On Glutaredoxin 4 from Haemophilus influenzae, the nanobody studied here covers a surface formed by a stretch of strand, the helices beside it and neighbouring loops. Hydrophobic side chains lie among several acidic ones across this patch. All structures and binding outcomes described here are computed predictions, and none comes from an experiment.

Target sequence: METLDKIKKQISENPILIYMKGSPKLPSCGFPARASEALMHCKVPFGYVDILQHPDIRAELPTYANWPTFPQLWVEGELIGGCDIILEMYQAGELQTLLAEVAAKHA

Starting nanobody: EVQLVESGGGLVQPGGSLTLSCAASGFTISTYVMAWYRQAPGKKRELVAYIFPKGITAYMKSVKGRFTISRDNAKNSVYLQMNSLRAEDTAVYYCAARLPSTVEKYWGQGTLVTVSS

Co-folded model of the target and the binder:
């Protein structure tokens, strides 16, 4: 399966999906760690891909997404953003509301 | 020059409705995250709603079910339909735009909404 097909399948099959360096419980650095912590505090099921273990995805996802950095939060097939947008939405209570609705829709 | 120009604010009674418009120039909104913020007197500016390029929306809890954000990429404009208005909705409403890849926002000048009996 080509890398782009893997990416498309992951995004379509996971209503809430984060691509990140490391895992949500063991993030590889501090600023992405705050974003993954915010996502975990939303207390909804979500998928992740540790792009350090998937160099093909790490290489191709930025071009596919037109977004050069990680983490990348994908919700219902749309790129929501990276750390800054995730943290802003979380601090406003809006990330929690969005993700709860998406999780309930797919429960 | 990038500009966002809000319109549609005014005085309205509680329970009433208004539609705010935001016309963008100097850029094409189709790839931008568009948002409405508001700032009441003596309060911090707060995020009201966003709309993402492919149409995902998010709302602050106190407006969900009453407000609807929409975009019209052909008219390069964003709208906020505000229904069932309450006194606590009184604020200056600001349109904002950002690319998903940056933290920088472009801001409008704001439009005042007053909800008063």
């Amino acid at each position: 399966m080509e890398t782009l097909d893997k990416i498309k399948k992951q995004i379509s099959e996971n209503p809430i999906l984060i691509y990140m360096k490391g895992s949500p419980k063991l993030p590889s650095c501090g600023f992405p760690a705050r974003a993954s912590e915010a996502l975990m505090h939303c207390k909804v099921p979500f998928g992740y891909v540790d792009i350090l273990q998937h160099p093909d995805i790490r290489a191709e996802l930025p071009t596919y997404a037109n977004w050069p950095t990680f983490p990348q939060l994908w919700v219902e097939g749309e790129l929501i953003g990276g750390c800054d947008i995730i943290l802003e939405m979380y601090q406003a209570g809006e990330l929690q509301t969005l993700l709860a609705e998406v999780a309930a829709k797919h429960a | 020059e990038v500009q966002l120009v809000e319109s549609g604010g005014g005085l309205v009674q509680p329970g009433g409705s208004l539609t705010l418009s935001c016309a963008a120039s100097g850029f094409t909104i189709s790839t931008y995250v568009m948002a409405w913020y508001r700032q009441a007197p003596g309060k911090k500016r707060e995020l009201v709603a966003y709309i993402f390029p492919k149409g995902i929306t998010a709302y602050m809890k106190s407006v969900k079910g009453r407000f609807t954000i929409s975009r019209d990429n052909a008219k390069n404009s964003v709208y906020l339909q505000m229904n069932s208005l309450r006194a606590e909705d009184t604020a200056v409403y600001y349109c904002a735009a950002r690319l998903p890849s940056t933290v920088e926002k472009y801001w409008g000048q704001g439009t005042l909404v007053t909800v008063s009996s």

Residues are numbered sequentially along each chain, not by an antibody scheme. Each mutant is compared with the reference, the best design so far, which is initially the starting nanobody.

## Mutant 1: T57->A

The CDR2 swap T57->A leaves predicted binding unchanged. Binder T57 only grazes target L98, and alanine makes no lasting contact, so the threonine side chain appears to contribute little. The reference stays as it is.

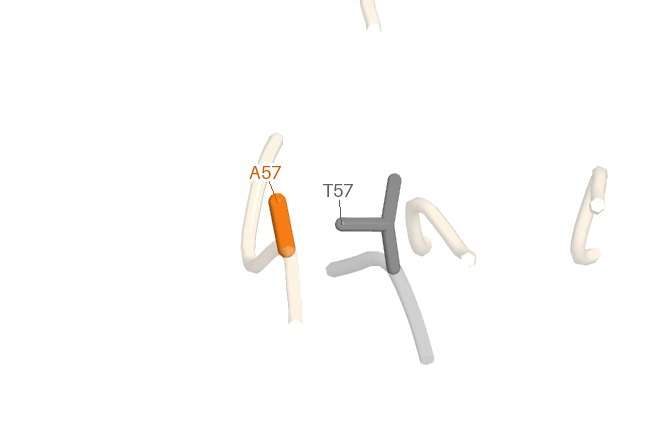
T57->A, with the old side chain gray and the new one orange; target residues, blue in the close-ups, are here too distant to be drawn. The close-ups each come from a single predicted structure, whose polar contacts are dashed; a bond that most other predictions lack is treated as absent in the text.

## Mutant 2: F52->K

F52->K, also in CDR2, is predicted to be damaging and is dropped. The phenylalanine ring rests against target E78 and I80. The mutant cannot be placed reliably, but a charged, flexible lysine is plausibly a poor substitute for that ring, even near a glutamate.

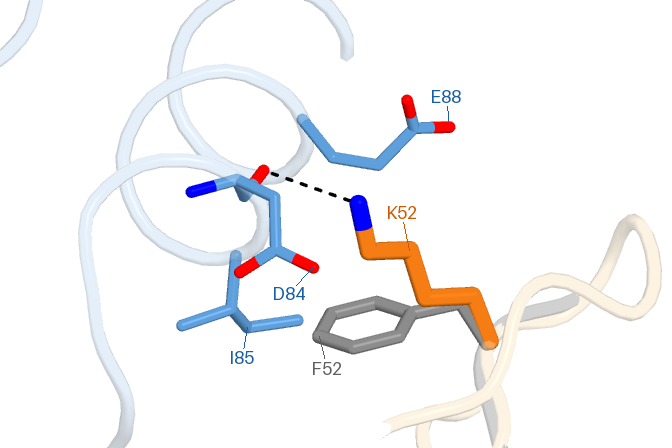
F52->K with target D84, I85 and E88, the old binder overlaid on the new pose.

## Mutant 3: R98->L

In CDR3, R98->L is predicted to be tolerated, though it is not adopted. The arginine lies against target I85 and forms a salt bridge with target E88. Leucine cannot make that bridge, which suggests it is dispensable, but the mutant's pose is too uncertain to show what replaces it.

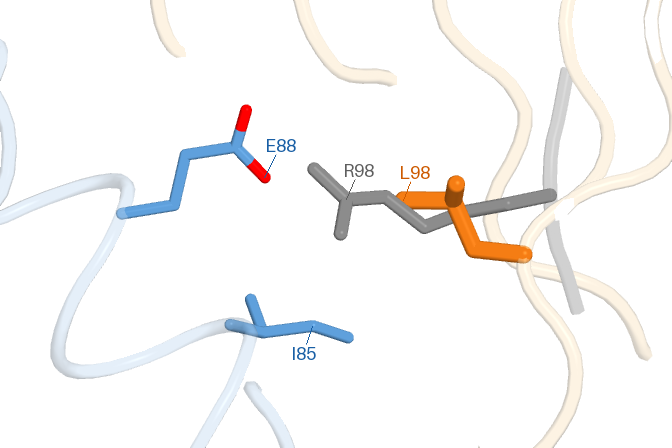
R98->L beside target I85 and E88.

## Mutant 4: K54->Y/R98->H

With K54->Y/R98->H, predicted binding is reduced, and neither swap is kept. In the reference, binder K54 in CDR2 leans on target E78 and hydrogen-bonds to it through its backbone, while binder R98 meets target I85 and E88. No dependable pose emerges, and the loss cannot be assigned to either swap.

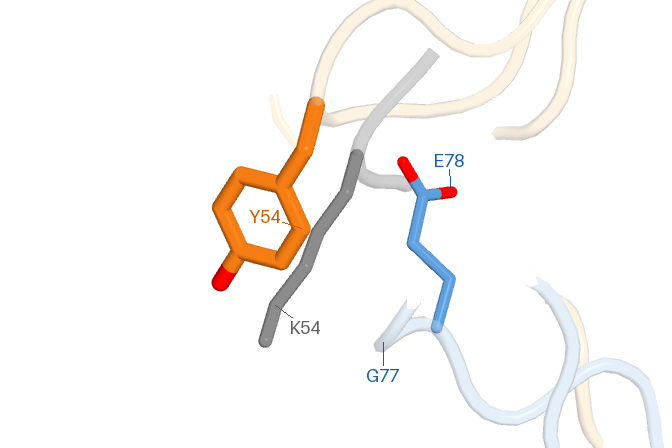
K54->Y beside target G77 and E78.

## Mutant 5: K54->R

Predicted binding is unchanged by K54->R. Arginine preserves the contacts with target E78 and adds hydrogen bonds to the backbone of target loop residues E76 and G77. Binder R98 and K105 meanwhile lose their salt bridges to target E88, perhaps offsetting the gain. The reference keeps lysine.

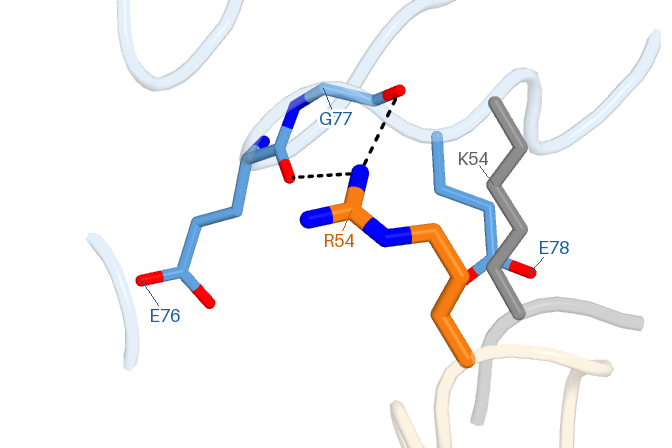
K54->R with target E76, G77 and E78.

## Mutant 6: I56->G

The CDR2 swap I56->G reduces predicted binding and is discarded. Isoleucine nestles among target V75, E78, I80 and L98, spanning strand and helix. Although the mutant's placement is uncertain, glycine has no side chain and probably leaves this largely hydrophobic site unfilled.

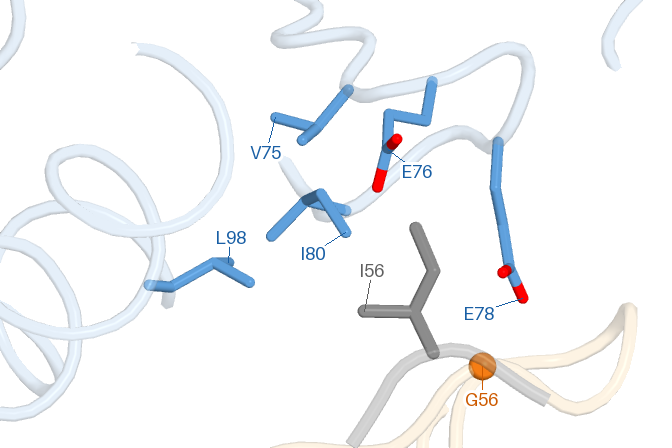
I56->G among target V75, E76, E78, I80 and L98.

## Mutant 7: P53->L

P53->L, in CDR2, is predicted to be advantageous. Proline scarcely reaches target E78, whereas leucine forms a backbone hydrogen bond to it. Proline lacks an amide hydrogen and restricts the backbone, so its removal may let the loop pair better with the target strand. Binder L47 and Y50 also gain packing against target E88, and binder F52 against target I85. This mutant becomes the reference.

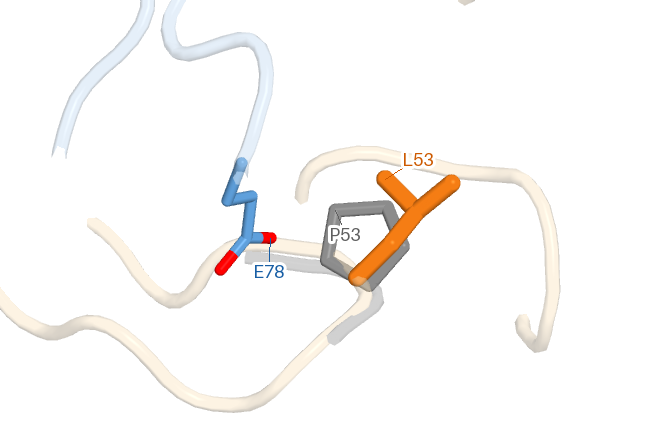
P53->L beside target E78.

## Mutant 8: I56->L

I56->L makes no appreciable difference to predicted binding. Leucine still touches target V75 and L98 but gives up target E78 and I80, while binder Y50 gains contacts with target E94. Set beside the glycine result, this suggests that hydrophobic bulk matters more here than exact branching. Isoleucine is retained.

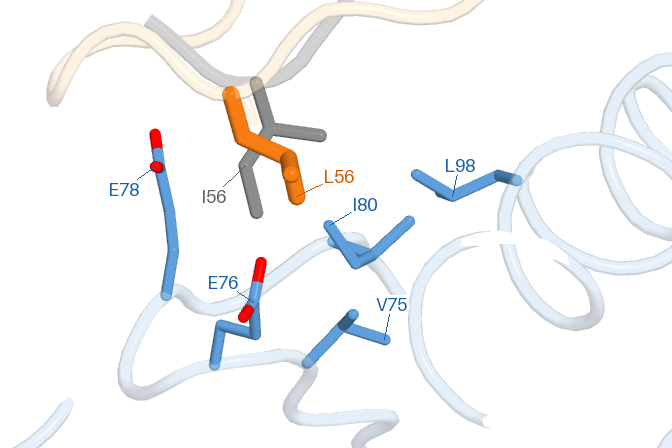
I56->L among target V75, E76, E78, I80 and L98.

## Mutant 9: K54->R

On the reference carrying L53, K54->R is again predicted to be tolerated. Arginine holds the contacts with target E78 and reaches the backbone of target G77, and binder R98 gains a salt bridge to target D84. These polar additions bring no evident benefit, possibly because water competes for them, and the swap is not carried forward.

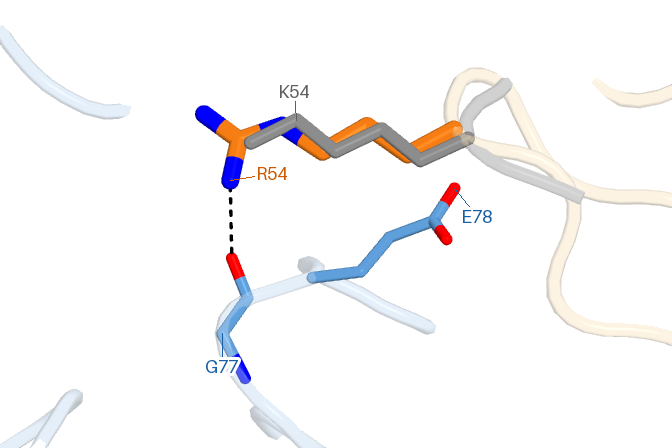
K54->R beside target G77 and E78.

## Mutant 10: Y59->N

Predicted binding is slightly reduced by the CDR2 swap Y59->N. Tyrosine only brushes target E94, and asparagine makes a backbone hydrogen bond to target T97. However, neighbouring binder M60 loses its backbone bond to target E94, an exchange that may be mildly unfavorable. Tyrosine stays.

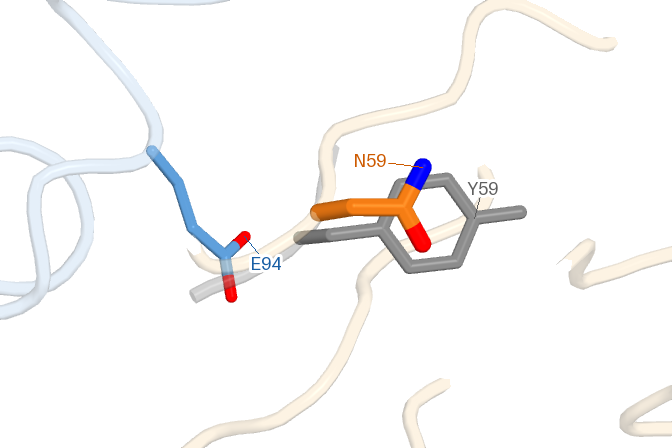
Y59->N beside target E94.

## Mutant 11: L53->R/V103->T

Together, L53->R/V103->T slightly improve predicted binding. Arginine keeps the backbone bond to target E78 and extends to hydrogen-bond with the backbone of target A65. In CDR3, threonine settles against target D84, which valine hardly contacts. Either change could account for the gain, and both enter the reference.

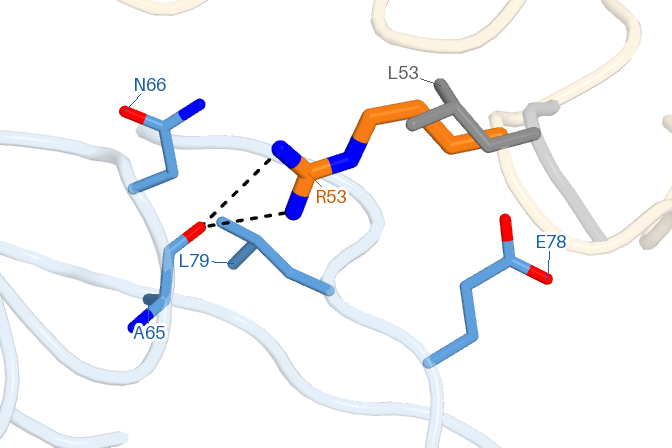
L53->R with target A65, N66, E78 and L79.

## Mutant 12: R53->N

R53->N is predicted to be severely damaging and is rejected. The backbone bond to target E78 survives, but the shorter asparagine loses the bond to target A65. The nanobody also shifts: its framework residues Y37 and L47 leave target E88 and gain contacts with target E94 and T97, respectively. The long arginine may therefore help to fix the binder's orientation.

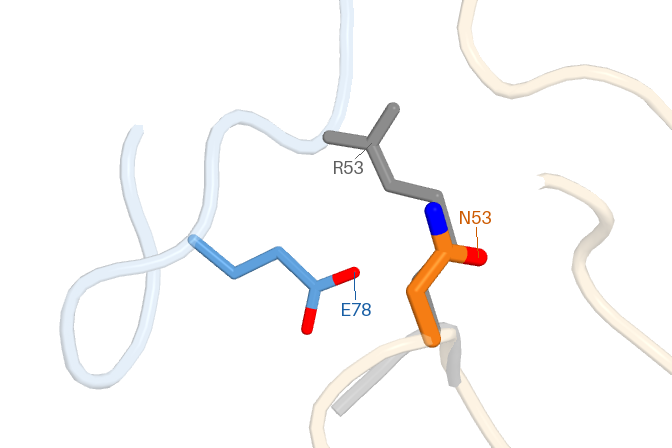
R53->N with target E78, the old binder overlaid on the new pose.

## Mutant 13: S101->T/T103->V

The CDR3 pair S101->T/T103->V leaves predicted binding about the same. Threonine at binder position 101 keeps serine's packing against target P68 and adds target T69, while the restored valine loses steady contact with target D84. The effects may be small or may cancel, and the reference is retained.

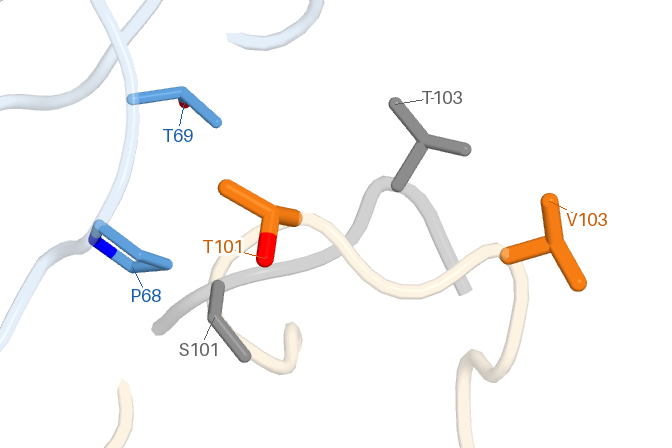
S101->T/T103->V with target P68 and T69, the old binder overlaid on the new pose.

## Mutant 14: P100->K

In CDR3, P100->K is predicted to be slightly advantageous. Like proline, lysine lies against target W67, and it adds a hydrogen bond to target N66. A hydrocarbon stem with a polar tip seems well suited to these adjacent aromatic and polar residues. The swap joins the reference.

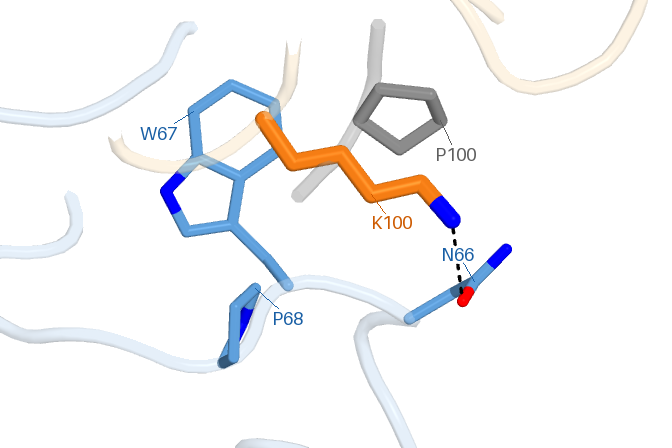
P100->K with target N66, W67 and P68.

## Mutant 15: R53->V

With R53->V, predicted binding is reduced, so arginine remains. Valine maintains the backbone bond to target E78 but cannot bond to target A65, and binder I56 loses its contacts with target E78. As with asparagine, the backbone bond at position 53 appears insufficient to make up for a short side chain.

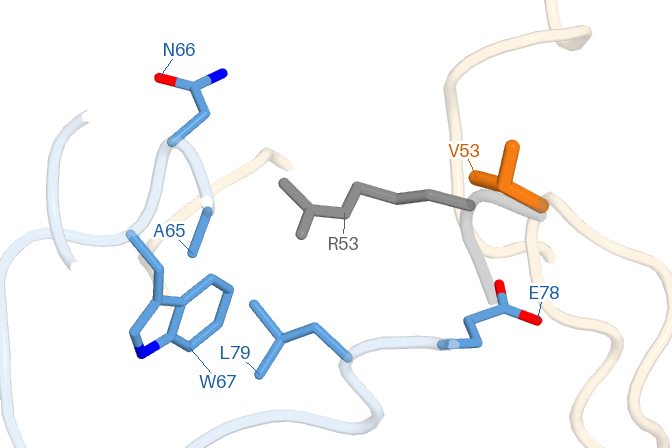
R53->V with target A65, N66, W67, E78 and L79.

## The final design and the target's preferences

The best design is mutant 14, which carries P53->R/P100->K/V103->T relative to the start. Its predicted binding is greatly improved over the starting nanobody, although the modelled interface is only moderately certain.

Final sequence: EVQLVESGGGLVQPGGSLTLSCAASGFTISTYVMAWYRQAPGKKRELVAYIFRKGITAYMKSVKGRFTISRDNAKNSVYLQMNSLRAEDTAVYYCAARLKSTTEKYWGQGTLVTVSS

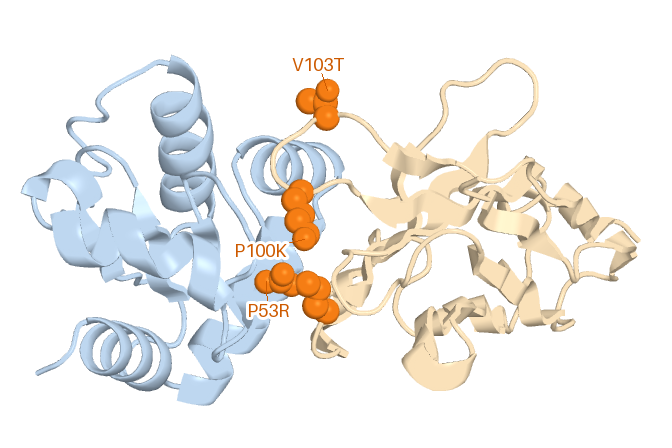
The whole final complex, with the target pale blue, the binder pale orange and side chains that differ from the start as orange spheres.

The predictions favor an interface centred on CDR2. Aromatic binder F52 covers target I80, I85 and M89, and a bulky aliphatic residue at binder position 56, isoleucine or leucine, meets target V75 and L98. The backbones of binder residues 53, 54 and 56 hydrogen-bond to target E78. At position 53 the favored residue is arginine, which also reaches target A65, while position 54 accepts lysine or arginine.

Around this core, binder Y37, L47 and Y50 gather on target E88, and binder K64 pairs with target E101, though none of these positions is tested by a swap. In CDR3, lysine at position 100 is modestly favored against target N66 and W67. The predictions argue against lysine at binder position 52, glycine at 56, and proline, asparagine or valine at 53, and more weakly against asparagine at 59. Despite the acidic surface, positive charge is not favored everywhere: it appears most useful where a long side chain adds a hydrogen bond while the hydrophobic packing stays intact.